Interviewer: One helical glutamine on the target, 7,8-dihydroneopterin aldolase, meets all three CDR loops of this nanobody. Both chains are numbered sequentially, with no antibody scheme.

The target is: MDTMTLNGMKFYGYHGVFAEENKLGQQFWVDLVLRMDLEKAAQSDDLNESINYAELHALTKKIVEGPPCKLIEALAGRIASSLLQTYTGIHELTVRVTKPNPPFDIHFDGVVVELRRKRDEHGQIVPV

The starting nanobody is: QVQLQESGGGLVQAGGSLRLSCTTSGFDFDLLSMSWFRQAPGEEREFVGRIFRKGNDTRYADSVKGRFTISRDNAKNTFYLQMNSLKTEDTAVYYCAANDLYTEGDYWGQGTQVTVSS

Predicted complex (target, then binder):
């Protein structure tokens, strides 16, 4: 299945379980892989046959910069649910949220959560 | 405080029509997707249909396709369920459920009774 990918979107947010995270904030990275049929857009050169990736970025930004989550799992789930409920042309969505510099004494290159979601026959958001 | 209120239920003869409303308050209406569900006595809650956040994209259960239509009126912050060619098996309490941009779960109304007589 064809894909559209948004790589390395960077946002500033206040998600986290620690008070320091909620007060000071930090950077969060978001990657999206949209599994969708791109044939009509490829043939017609008509944006209406595709999804405007500037809109995808703006909606993701609104969610990441909106009310904070405690867990990046919840943030990733919120992004997945909102995009799948907005764009019916997405068959399957992978959302990857990275917390590159978590505020504790663990020496690694950040934490990554990756979720895969689809709509069931009723339009409910479910795991792949 | 967020609220959903169903209305328009009642008694109707088989073959007839009825329009249900789901009026919302406390939401950014443009960011809502909405589903209709129904529950007959002694039965599990059944999906009826959904309208997605953008445009008029809709999805329906097979049992109601071609008979029921969901729409929205942004000026009134209201979703509608137009029910045509009603059958006695459509008798149930009908619920609206809305999902906003910031939650994975749905907010639910209290339900409205629809009774279809033969």
């Amino acid at each position: 299945m064809d894909t559209m990918t948004l790589n390395g979107m960077k946002f500033y947010g206040y998600h986290g379980v620690f008070a320091e995270e909620n007060k000071l904030g930090q950077q969060f990275w978001v990657d999206l892989v949209l599994r969708m049929d791109l044939e009509k857009a490829a043939q017609s050169d008509d944006l209406n046959e595709s999804i405007n990736y500037a809109e995808l970025h703006a909606l993701t930004k609104k969610i990441v910069e909106g009310p904070p989550c405690k867990l990046i799992e919840a943030l990733a789930g919120r992004i997945a649910s909102s995009l799948l409920q907005t764009y019916t042309g997405i068959h399957e969505l992978t959302v990857r949220v990275t917390k590159p510099n978590p505020p504790f004494d663990i020496h690694f290159d950040g934490v990554v959560v990756e979720l895969r979601r689809k709509r069931d026959e009723h339009g409910q958001i479910v795991p792949v | 405080q967020v609220q959903l209120q169903e209305s328009g239920g009642g008694l109707v003869q088989a073959g007839g029509s009825l329009r249900l409303s789901c009026t919302t308050s406390g939401f950014d209406f443009d960011l809502l997707s909405m589903s209709w569900f129904r529950q007959a006595p002694g039965e599990e809650r059944e999906f009826v249909g959904r309208i997605f956040r953008k445009g008029n994209d809709t999805r329906y259960a097979d049992s109601v396709k071609g008979r029921f239509t969901i729409s929205r009126d942004n000026a009134k912050n209201t979703f509608y369920l137009q029910m045509n060619s009603l059958k006695t098996e459509d008798t149930a309490v009908y619920y609206c459920a809305a999902n906003d941009l910031y939650t994975e779960g749905d907010y639910w109304g209290q339900g409205t009774q629809v009774t279809v007589s033969s």

What kind of evidence do we have?

Designer: The complexes are computed models and every binding outcome is a prediction drawn from them, so nothing is measured. Each variant faces the incumbent, the best design so far.

Interviewer: If the starting design acquires E104V in CDR3, which way does binding move?

Designer: Probably nowhere; the prediction is flat, so the start stays. Valine keeps glutamate's contact with target Gly77 and adds Arg78, while binder Arg50 loses its hydrogen bonds.

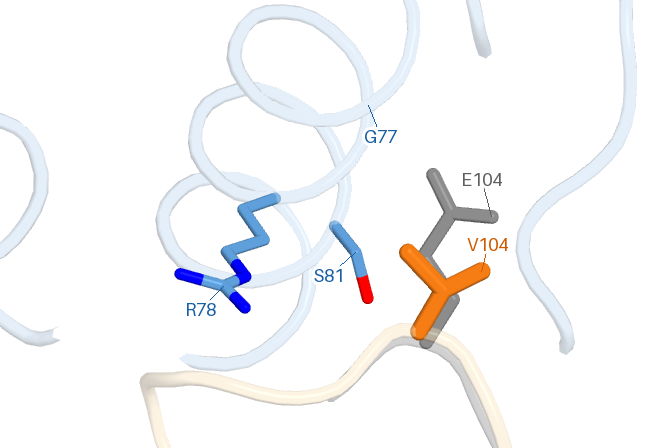
E104V beside target Gly77, Arg78 and Ser81, with the old side chain gray, the new one orange and target residues blue. Dashes in these pictures mark polar contacts in a single prediction; some don't hold up in repeat predictions, and the text doesn't count them.

Interviewer: Can R50Q, in CDR2, out-bind the incumbent?

Designer: Yes, it is predicted to, and it takes over. Arginine hydrogen-bonds to target Gln124 and the His122 backbone, whereas glutamine only grazes the target. Binder Phe52 gains contact with target Thr86 amid other gains and losses, but the contacts offer no clear explanation.

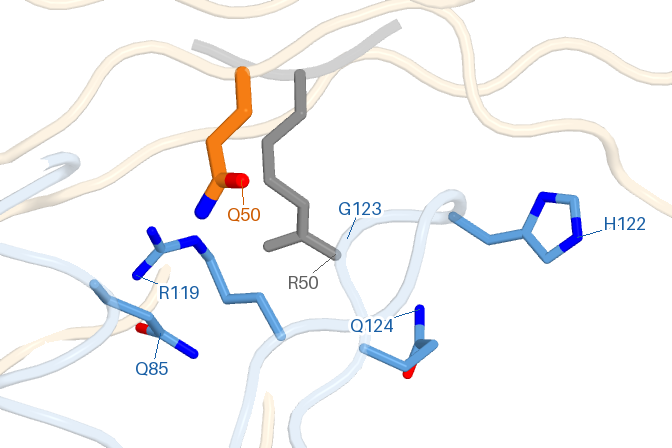
R50Q with target Gln85, Arg119, His122, Gly123 and Gln124.

Interviewer: Suppose L101D goes into CDR3. What happens?

Designer: Predicted binding decreases, so leucine stays. It rests against target Leu59, Lys62 and Ile63, a largely greasy helical patch. Aspartate gives that up and hydrogen-bonds to target Ser82, probably a poor exchange.

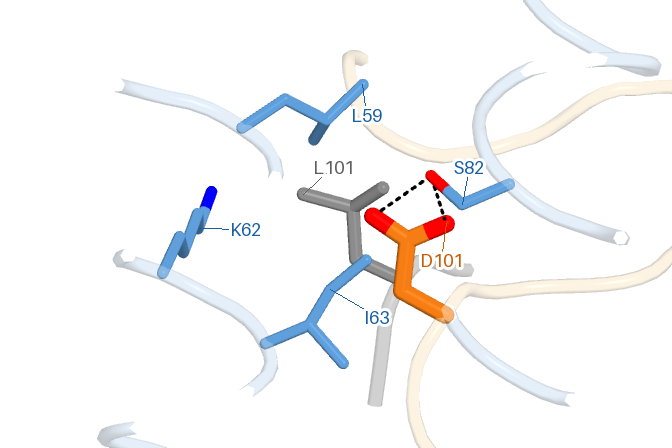
L101D with target Leu59, Lys62, Ile63 and Ser82.

Interviewer: Where would R53H, in CDR2, send binding?

Designer: Far downward, the prediction says. The incumbent's arginine hydrogen-bonds to target Thr86 and the backbones of Ser82 and Gln85. The histidine variant cannot be placed reliably, so a poor fit for its ring is only a guess.

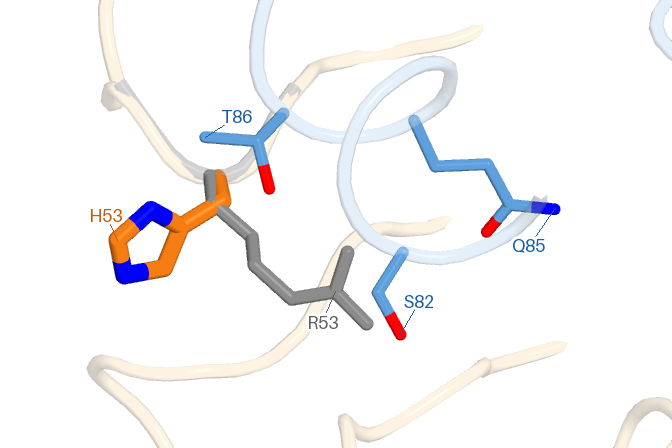
R53H with target Ser82, Gln85 and Thr86.

Interviewer: Can L101Q beat the incumbent?

Designer: No, it falls short in the model. Glutamine still reaches target Leu59 and Ile63 and hydrogen-bonds to Ser82, but loses Lys62. The patch seems to prefer hydrocarbon even to an uncharged polar group.

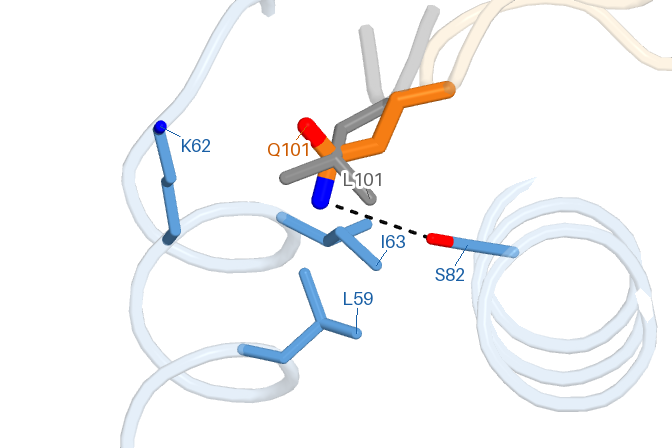
L101Q with target Leu59, Lys62, Ile63 and Ser82.

Interviewer: What happens with L101I?

Designer: Computed binding increases, making this the incumbent. Isoleucine keeps leucine's contacts with target Leu59, Lys62 and Ile63, and also meets Ser82 through packing and a backbone hydrogen bond. Its earlier branching may fit better while preserving the nonpolar surface.

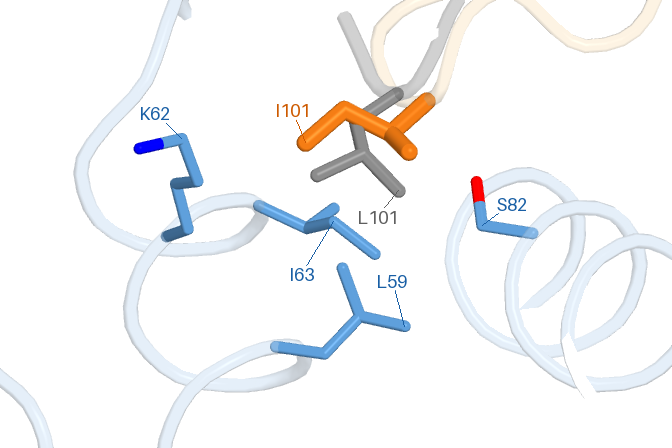
L101I with target Leu59, Lys62, Ile63 and Ser82.

Interviewer: If the incumbent acquires Y102Q next door, which way does binding go?

Designer: Steeply downward, by prediction. Glutamine still touches target Pro67 but loses the backbone hydrogen bond to Arg78. Binder Ile101 also parts from target Lys62, and binder Glu104 from target Gly77. Aromatic rings sit well against proline, and this one may steady the whole loop.

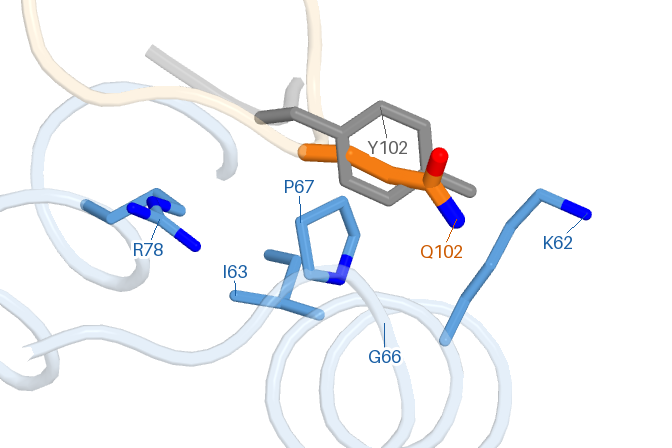
Y102Q with target Lys62, Pro67 and Arg78.

Interviewer: Can T103S, also in CDR3, out-bind the incumbent?

Designer: No, it is a predicted tie and isn't kept. Threonine brushes target Arg78 and Ser81, and serine brushes only Arg78, so the missing methyl group apparently matters little.

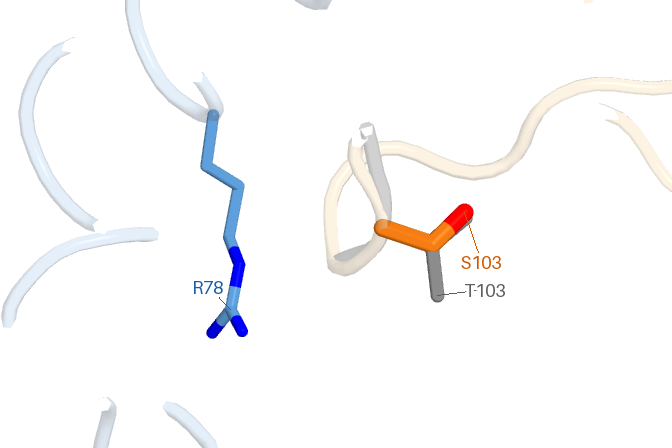
T103S with target Arg78.

Interviewer: Say I introduce F52W in CDR2. What follows?

Designer: Expected binding drops sharply. Phenylalanine nestles among target Gln85, Thr86, Tyr87, Thr88 and Arg119, where a helix ends. Tryptophan may be too bulky there, though the variant has no trustworthy modelled arrangement to confirm it.

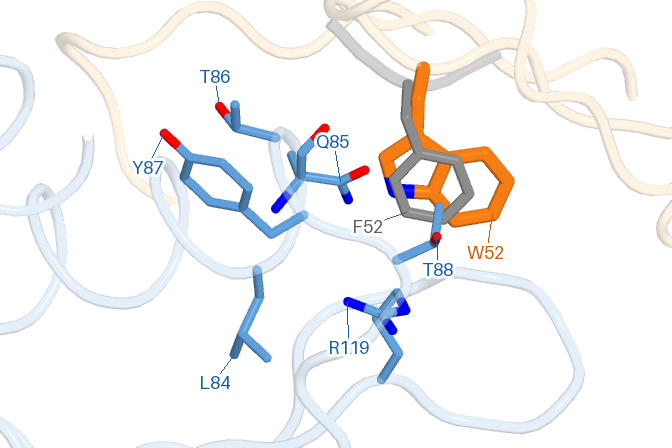
F52W with target Gln85, Thr86, Tyr87, Thr88 and Arg119.

Interviewer: Which direction would L31D, in CDR1, take binding?

Designer: Upward, according to the model, and the change is carried forward. Leucine merely leans on target Lys62, while aspartate forms a salt bridge with it. Pairing with that positive charge plausibly explains the gain.

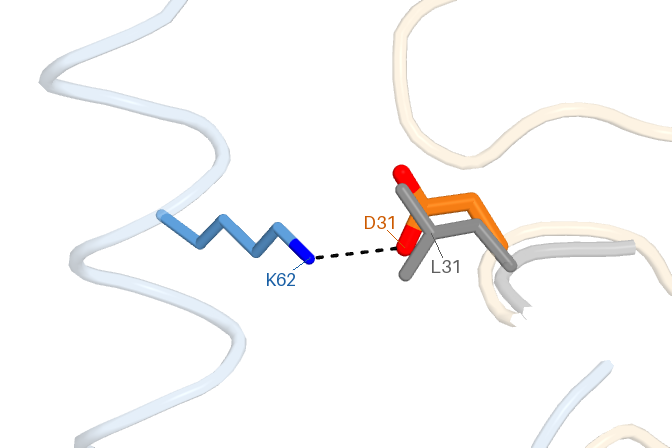
L31D with target Lys62.

Interviewer: Can the reversal Q50R outdo the incumbent?

Designer: No, they tie in the prediction, and glutamine stays. By now it hydrogen-bonds to target Gln85. Arginine bonds to the target's Gly123 backbone instead, while binder Phe52 loses some packing. Glutamine's earlier advantage seems to depend on the surrounding sequence.

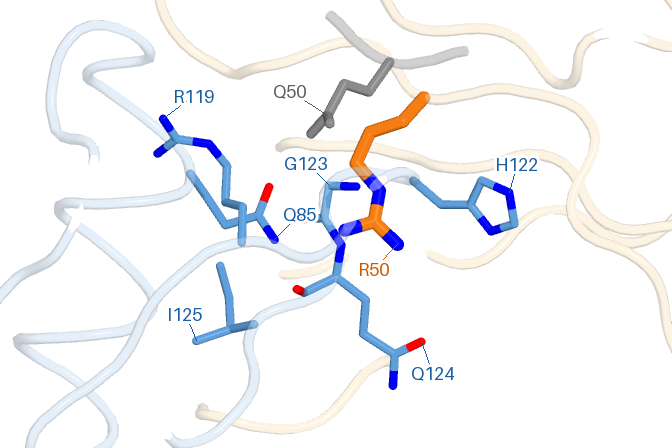
Q50R with target Gln85, Arg119, His122 and Gly123.

Interviewer: What does introducing R53T do?

Designer: Modelled binding decreases, so arginine remains. Threonine keeps the backbone bond to target Gln85 and the packing against Thr86, but loses the hydrogen bonds to Ser82 and Thr86. It probably lacks the reach.

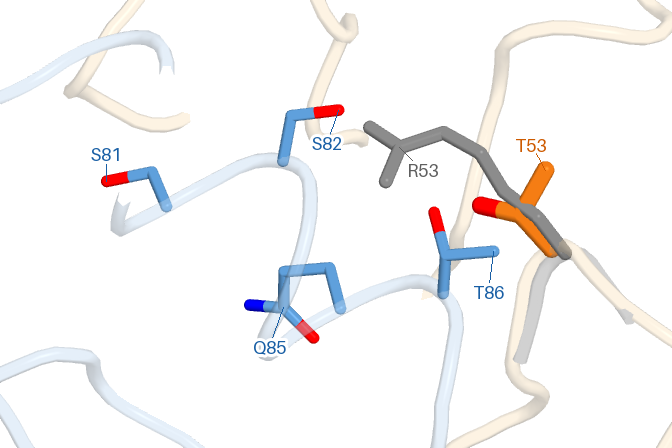
R53T with target Ser81, Ser82, Gln85 and Thr86.

Interviewer: If T103S/E104V arrive together, where does binding move?

Designer: Upward in the prediction, giving a new incumbent. Serine, like threonine, hardly meets the target. Valine lies against target Gly77 and Arg78, where glutamate now only skims Arg78. That packing may help, but each change alone ties in an earlier background, so neither gets sole credit.

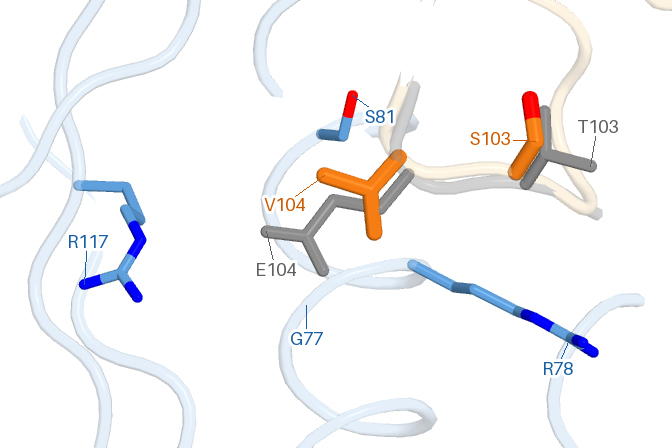
T103S/E104V with target Gly77, Arg78 and Ser81.

Interviewer: Can K54T/I101Y, spanning CDR2 and CDR3, out-bind that?

Designer: No, it is predicted to fall far short, with no dependable placement. Threonine removes the charge behind lysine's salt bridge to target Glu55, and tyrosine may crowd isoleucine's spot by target Leu59, Lys62 and Ser82. Either or both could be responsible.

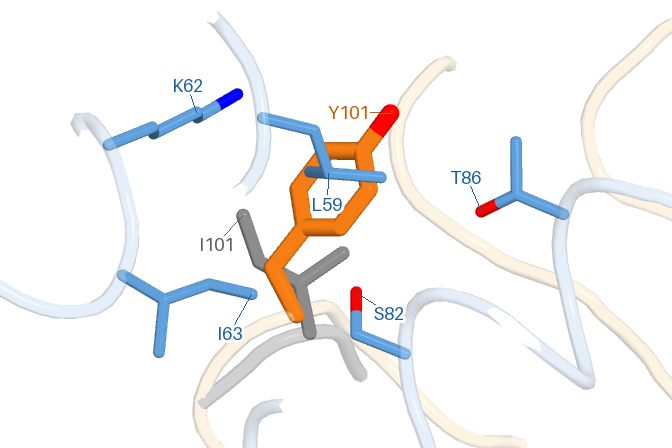
I101Y with target Leu59, Lys62, Ile63, Ser82 and Thr86.

Interviewer: Suppose CDR2 takes F52I/D57Y. What happens?

Designer: Computed binding falls a long way, and the variant's position on the target is uncertain. Isoleucine removes the ring at the helix end, while tyrosine replaces a small aspartate lying against target Thr88. Their effects can't be separated.

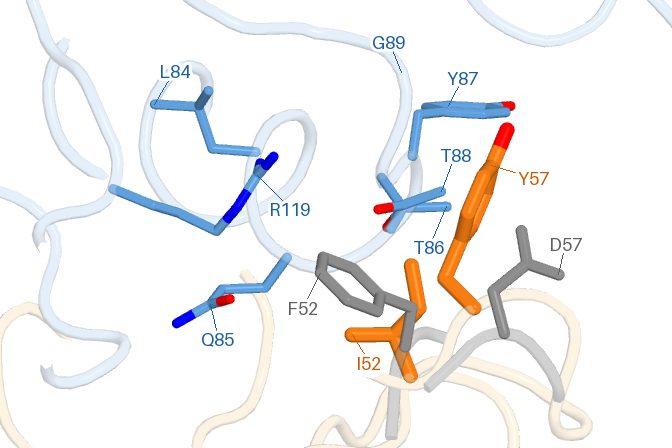
F52I/D57Y laid onto the earlier design's pose, with target Gln85, Tyr87, Thr88 and Arg119.

Interviewer: And which way would binding go with F52E?

Designer: Far downward, by prediction, so the incumbent holds. No reliable complex emerges, but a flexible, charged glutamate is presumably a poor substitute for phenylalanine's broad packing from target Gln85 to Thr88, even with Arg119 nearby.

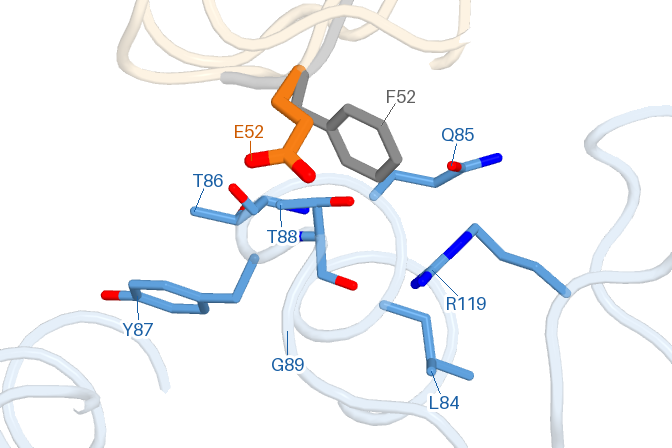
F52E laid onto the earlier design's pose, with target Gln85, Tyr87, Thr88 and Arg119.

Interviewer: Which design comes out best overall?

Designer: The one carrying L31D/R50Q/L101I/T103S/E104V. It is predicted to bind far better than the start, with a confidently modelled interface.

Its sequence is: QVQLQESGGGLVQAGGSLRLSCTTSGFDFDDLSMSWFRQAPGEEREFVGQIFRKGNDTRYADSVKGRFTISRDNAKNTFYLQMNSLKTEDTAVYYCAANDIYSVGDYWGQGTQVTVSS

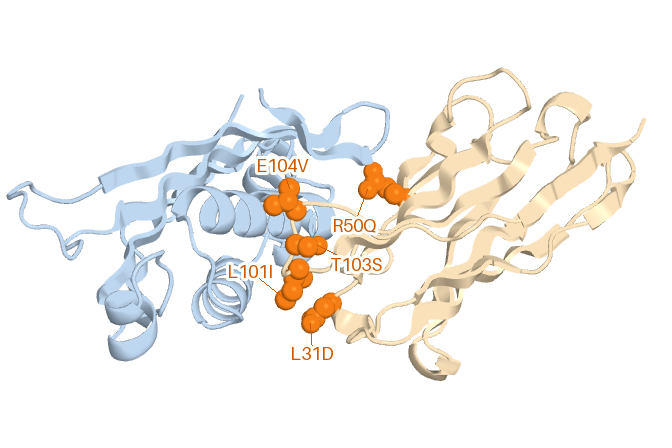
The final complex, with the target pale blue, the binder pale orange and side chains that differ from the start as orange spheres.

Interviewer: So what does this target want from a binder?

Designer: The predictions favor a CDR2 that grips the helix end around target Gln85. Binder Phe52 supplies a ring of moderate size, Arg53 a long hydrogen-bonding side chain, and Lys54 a positive charge for target Glu55, though that lysine is never changed alone. Binder Gln50 bonds to target Gln85, but arginine can tie with it.

Along the helices, they favor binder Asp31 opposite target Lys62, a branched hydrophobe at binder position 101, preferably isoleucine, and binder Tyr102 against target Pro67. Binder Ser103 and Val104 help as a pair.

They argue against aspartate or glutamine at binder position 101, tryptophan or glutamate at 52, histidine or threonine at 53, and glutamine at 102. At position 101 especially, a hydrogen bond does not appear to repay lost nonpolar packing.